Nanobody substitutions against a Deinococcus XRE family transcriptional regulator

The nanobody covered a surface of helices and loops near the C-terminus of an XRE family transcriptional regulator from Deinococcus, along with the end of an earlier helix. The patch mixed charged side chains with nonpolar ones. All structures and binding outcomes described here were computed, and none came from an assay.

Target sequence, possibly one domain of the protein: MLIRIARRSVHGYRDRVRKQPDRIYEGRKPQPLGARTGRKNLTGPQLRQARLERQPQWSLEELSQALLRTANIELSESALSKIENGQRSVYDYELQAFAMTLDVSLDWLVNGEHLP

Starting nanobody: QVQLVESGGGLVQAGDSLRLSCAASGRTFSIARMGWFRQAPGKERERVASISILLGKTDYADSVKGRFTISRDNAKRTLYLQMNTLKPEDTAVYYCAASPTRKWSYWGQGTQVTVSS

In silico complex, binder last:
């Protein structure tokens, strides 16, 4: 008698499998930056500051529209809110879009005020 | 830390042209914007022109539009102000400025421009 673990016929559907729990694999991901604080990005506070320093101040909707116009990137108000609050990771091309759209440097977006 | 040094100021006659230079050094990779400001005796410092580094977008005070051109040479980390058709009203100390944000953080010592009639 041959016993072989046949691969399940895989559908194109995500997140549904009878295999080992995906949650265990998820738990092996590298810890996000700021695991001690739970933050998933460095740039959220600076993003918020730059947005609010526009005159008149930009809403999240205005930032979302400006990102689309200037950098051709789609980020919803909800996504921007999560980024500002440190609840969402930021891709390098999103960080570049922030710098271009808000007229700030990448260095400042990551580091905030200049350090000695 | 960013240091800015202006040069190219001097005494010229109305109608002349002059080109100012601003050499930037130090942590220059942190600069998002650069600009030229001027201050005449007894007056507030005013923005003359600015440029966004990433987009190259320029902005000018109404009083200098069509006469002045701001530009930057990225390789030399130098900001320029080409001033054409100078008027006595352009007489001022001209300052180079730079910033990582829209708030101006770094300033040069200034260079005097005097336009005689």
């Amino acid at each position: 008698m041959l016993i072989r673990i046949a691969r399940r016929s895989v559908h194109g559907y995500r997140d549904r499998v009878r295999k080992q729990p995906d949650r265990i694999y998820e738990g092996r991901k590298p810890q996000p930056l700021g695991a001690r604080t739970g933050r998933k990005n460095l740039t959220g506070p600076q993003l918020r500051q730059a947005r609010l320093e526009r005159q008149p101040q930009w809403s999240l909707e205005e930032l979302s529209q400006a990102l689309l116009r200037t950098a051709n990137i789609e980020l919803s108000e909800s996504a921007l809110s999560k980024i500002e609050n440190g609840q969402r990771s930021v891709y390098d091309y999103e960080l570049q879009a922030f710098a271009m759209t808000l007229d700030v440097s990448l260095d400042w977006l990551v580091n905030g005020e200049h350090l000695p | 830390q960013v240091q800015l040094v202006e040069s190219g100021g001097g005494l010229v006659q109305a109608g002349d042209s002059l080109r100012l230079s601003c050499a930037a050094s130090g942590r220059t990779f942190s600069i998002a914007r650069m600009g030229w400001f001027r201050q005449a005796p007894g007056k507030e410092r005013e923005r003359v022109a600015s440029i966004s580094i990433l987009l190259g977008k320029t902005d000018y005070a109404d009083s200098v539009k069509g006469r002045f051109t701001i530009s930057r040479d990225n390789a030399k980390r130098t900001l320029y102000l080409q001033m054409n058709t100078l008027k006595p009203e352009d007489t001022a100390v001209y300052y180079c400025a730079a910033s990582p944000t829209r708030k101006w953080s770094y300033w040069g010592q200034g260079t005097q421009v005097t336009v005689s009639s």

Residues were numbered sequentially along each chain, without an antibody numbering scheme. Each design was made from the best one so far, called the template, and compared with it. All substitutions were in the binder.

The first design combined F29I in CDR1 with L54F in CDR2. F29 had rested against target D107, and L54 against target A99 and M100. In this binder, the pair was predicted to boost binding, and it became the template. I29 still touched D107, while F54 kept both neighbors and also reached target Q96. The broader ring may have covered that helix better, although neither substitution was tested alone.

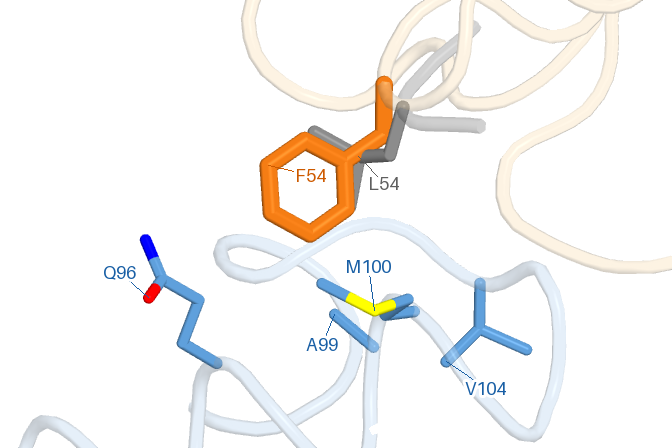
L54F beside target Q96, A99, M100 and V104, with the old side chain gray, the new one orange and target residues blue. The close-ups each come from a single predicted structure, whose polar contacts are dashed; the description keeps to bonds found in a majority of the models.

I29S then put a small hydroxyl side chain where isoleucine had leaned on target D107. Compared with the template, it produced roughly equivalent predicted binding and was not kept. S29 hydrogen-bonded to D107, and further hydrogen bonds appeared from binder R27, S30 and T101. These may only have offset the lost nonpolar bulk.

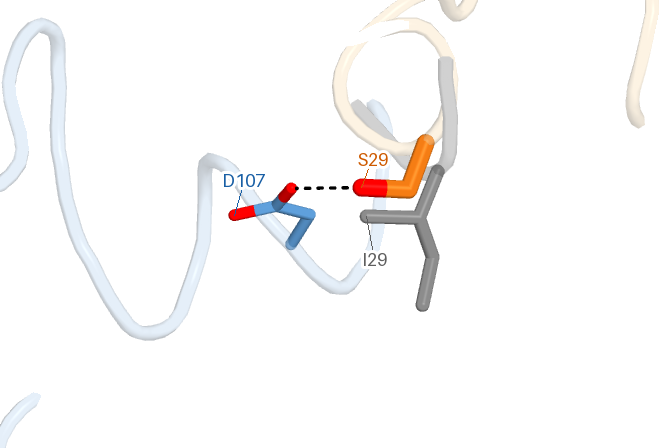
I29S beside target D107.

R102E reversed a charge in CDR3. The arginine had formed a salt bridge with target D103 while lying against the like-charged target R54. Basically, R102E pushed predicted binding far downward. The variant could not be placed on the target with confidence. Glutamate might have suited R54, but giving up the bridge and bringing an acid near D103 apparently cost more in this template.

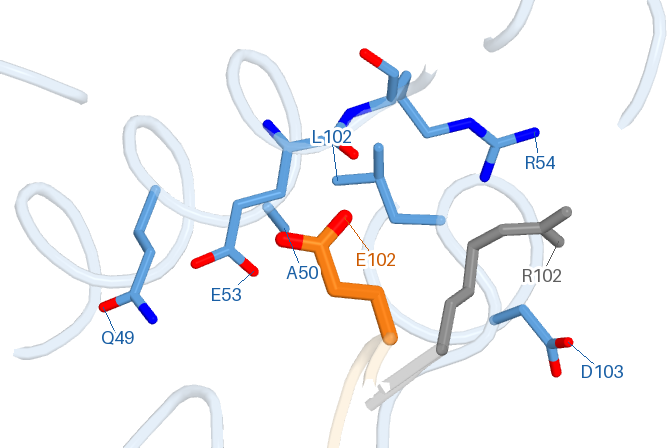
R102E laid onto the template's pose, near target E53, R54 and D103.

T101S, K103L and S105T came together in CDR3. Binder T101 had packed against target V104 and W108, K103 had grazed target E53, and binder S105 had made no lasting contact. The trio was predicted to reduce binding sharply, and no reliable pose emerged. Losing a methyl group beside W108 or a positive charge near E53 could have mattered, but the effects could not be separated.

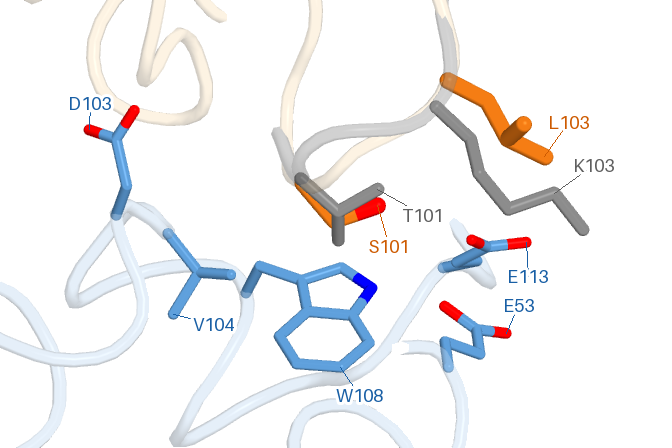
T101S and K103L near target E53, V104, W108 and E113.

S30T, S52D and R102F touched all three CDRs. The backbone of S30 had hydrogen-bonded to target S105, while S52 and R102 had both held target D103. Against the template, the combination produced far looser predicted binding, with an uncertain placement. It removed two partners of D103 and put an acid next to it, a plausible but unisolated cause.

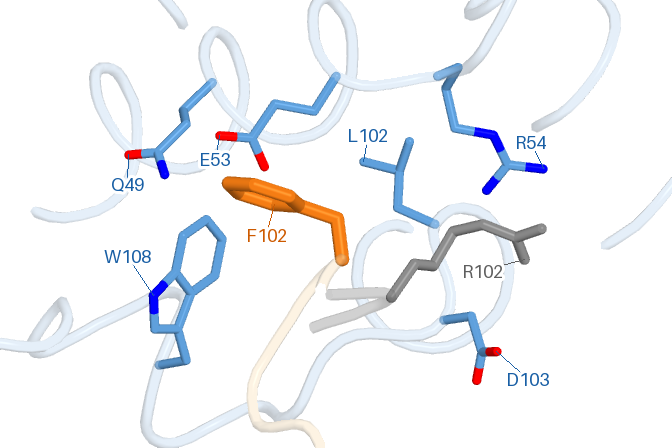
R102F laid onto the template's pose, near target R54, D103 and W108.

S30V changed the CDR1 serine that lay against target D107 and bonded through its backbone to target S105. It pushed predicted binding steeply downward, leaving no dependable model of the complex. Valine has the same backbone groups, so its branched side chain may have fitted poorly with the loop arranged as it then was.

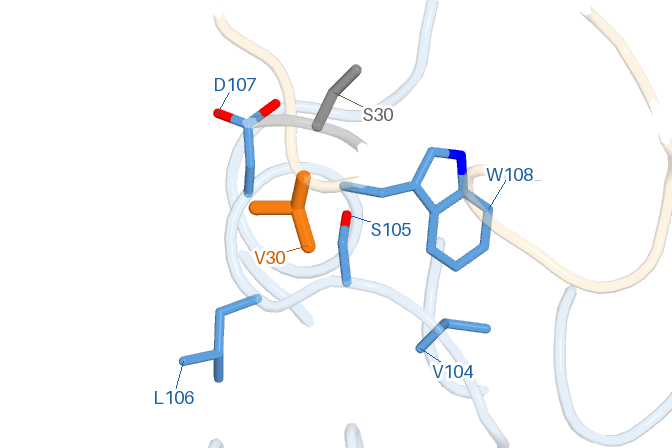
S30V laid onto the template's pose, near target S105, D107 and W108.

T101R lengthened the residue that sat against target V104 and W108. In this binder, it was predicted to reduce binding. R101 kept those contacts and added salt bridges to target E53 and E113, but binder S52 lost its hydrogen bond to target D103, and binder P100 came away from W108. The long side chain seemed to gain its charge pairs at the expense of the central fit.

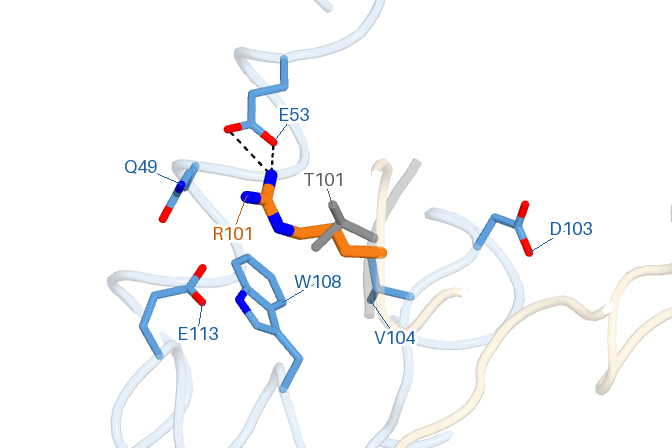
T101R among target E53, V104, W108 and E113.

A32V added two methyl groups to a CDR1 alanine that nestled against target V104 and S105. Compared with the template, it produced much looser modelled binding, and its position on the target was unresolved. There was probably too little room for a branched side chain.

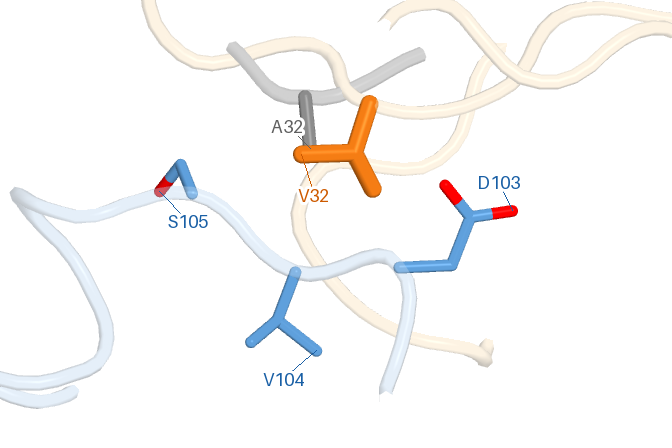
A32V beside target D103, V104 and S105.

S105K replaced the binder serine in CDR3 that had no steady partner on the target. Basically, it pushed predicted binding upward, and it was carried forward. K105 formed a salt bridge with target E113. Lysine likely had the reach to engage this acid from an unused position, and no existing contact was lost.

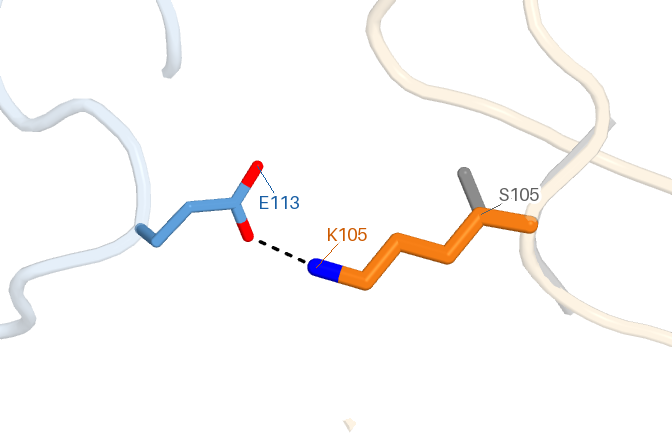
Binder S105K beside target E113.

R33H changed a CDR1 arginine that had packed against target D103 and formed a salt bridge with it. In this binder, R33H was predicted to boost binding, and it joined the template. H33 stayed against D103 and hydrogen-bonded to its backbone. Binder F54 gained contact with target S105, L55 with D103, and K105 packed against target E113, though binder S30 stopped packing against target D107. The compact ring may have let the surfaces settle together well enough to outweigh the lost bridge.

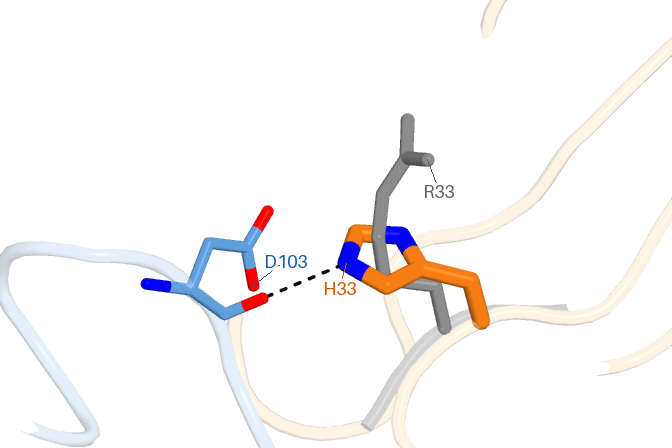
R33H beside target D103.

I29S, R102E and K105S were combined next. I29 had touched target D107, R102 had bridged to target D103, and K105 had bridged to target E113. Relative to the template, the set produced far looser predicted binding, and no trustworthy complex was obtained. Removing both salt bridges to an acidic surface was a likely reason, though no single substitution could be blamed.

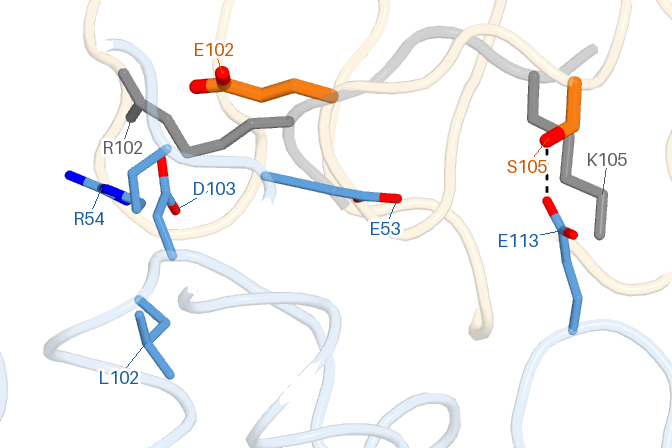
R102E and K105S near target R54, D103 and E113.

S30V was tried on the template containing H33 and K105, where the serine hydrogen-bonded to target D107 as well as, through its backbone, to target S105. It pushed predicted binding downward. V30 kept the backbone bond and packed against both residues, but binder R27 lost its salt bridge to D107 and I29 lost contact with it. Without the hydroxyl and the bridge, that acid was probably left short of polar partners.

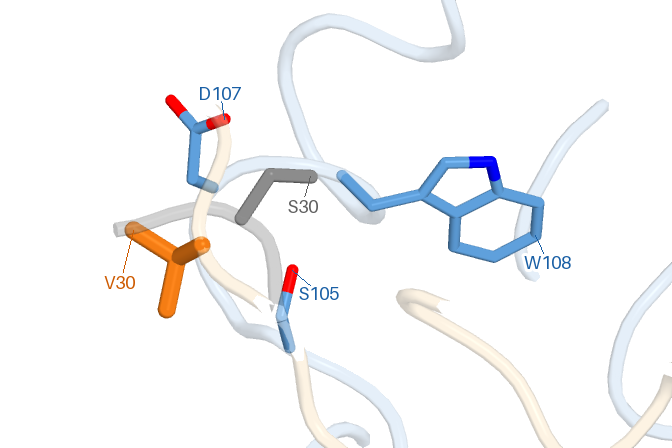
S30V beside target S105, D107 and W108.

Another design combined I29S, S30V and R102E. I29 had lain against target D107, S30 had bonded to target S105 and D107, and R102 had paired with target D103 beside target R54. In this binder, the three together were predicted to boost binding, and they formed the new template.

S29 took over both hydrogen bonds of S30, and V30 packed against target W108. E102 formed a salt bridge with R54 and a hydrogen bond to the backbone of target Q55. Binder R27 gained bonds to the backbone of target G112 and E113, while binder P100 lost its backbone bond to target S105. CDR1 appeared to have shifted by one residue, giving serine the polar site and valine a nonpolar one. None of the three had helped alone in earlier templates, so the gain probably depended on their combination and setting.

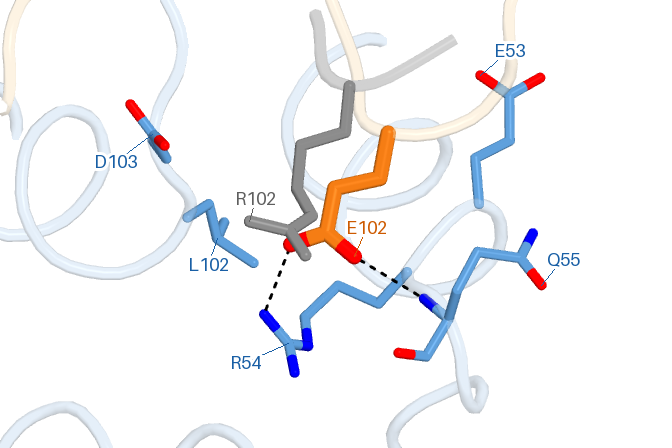
R102E beside target R54, Q55 and D103.

A32Y, E102D and K103V followed. A32 had touched target V104, E102 had held target R54 and Q55, and K103 had rested on target E53. Compared with the template, they produced much looser predicted binding, with no convincing pose. Tyrosine may have crowded the site, as valine had seemed to, but the shorter acid and the lost lysine could also have contributed.

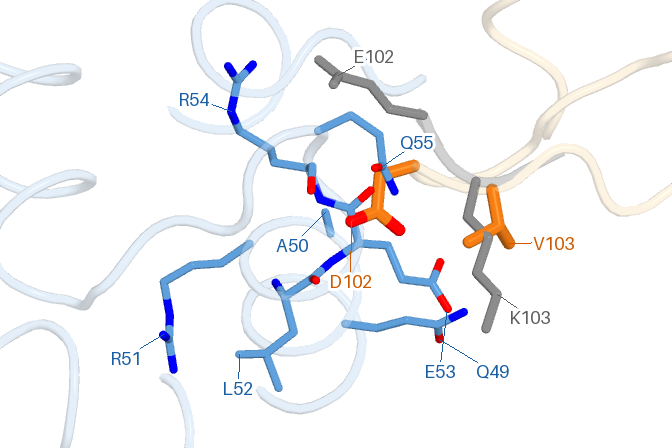
E102D and K103V laid onto the template's pose, near target E53, R54 and Q55.

H33E introduced an acid where histidine had lain against target D103 and bonded to its backbone. Basically, it pushed predicted binding far downward, and the binder could not be reliably positioned. Repulsion from D103 was the likely cause, since arginine and histidine had both been accommodated there.

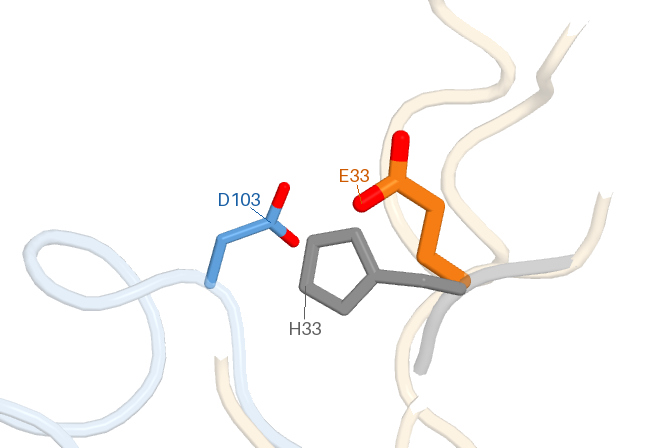
H33E laid onto the template's pose, beside target D103.

S29E replaced the serine that hydrogen-bonded to target S105 and D107. In this binder, it was predicted to reduce binding greatly, and the geometry of the complex was uncertain. Unlike the uncharged residues seen at this position, glutamate probably repelled D107.

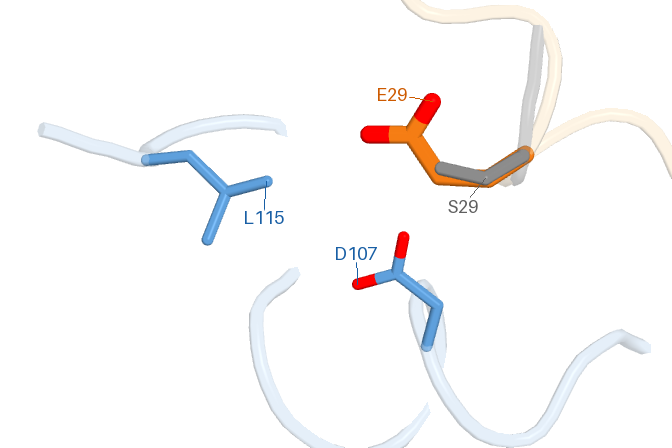
S29E laid onto the template's pose, near target D107 and L115.

The best design overall came from the I29S, S30V and R102E combination, and differed from the start by F29S, S30V, R33H, L54F, R102E and S105K. Its predicted binding was far better than that of the starting nanobody, and its interface was modelled with confidence.

Final nanobody: QVQLVESGGGLVQAGDSLRLSCAASGRTSVIAHMGWFRQAPGKERERVASISIFLGKTDYADSVKGRFTISRDNAKRTLYLQMNTLKPEDTAVYYCAASPTEKWKYWGQGTQVTVSS

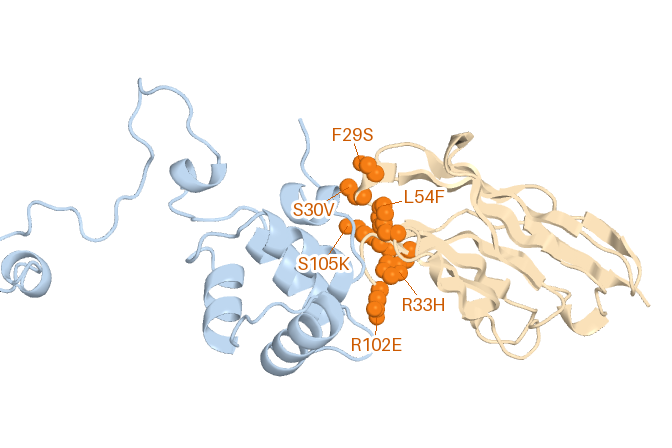
The final complex, with the target pale blue, the binder pale orange and side chains that differ from the start shown as orange spheres.

The predictions favored a binder that gave the target's acids hydrogen-bonding or positive partners: H33 and S52 for target D103, R27 and S29 for target D107, and K105 for target E113. Target V104 and W108 were best covered by compact side chains, namely binder V30, A32, P100 and T101, with aromatic F54 nearby in CDR2. Binder E102 suited target R54, but it and V30 were favored only together, with S29, H33 and K105 also present. The predictions weighed against acids at binder positions 29 and 33, extra bulk at 32, and arginine at 101, where new salt bridges came with the loss of central contacts.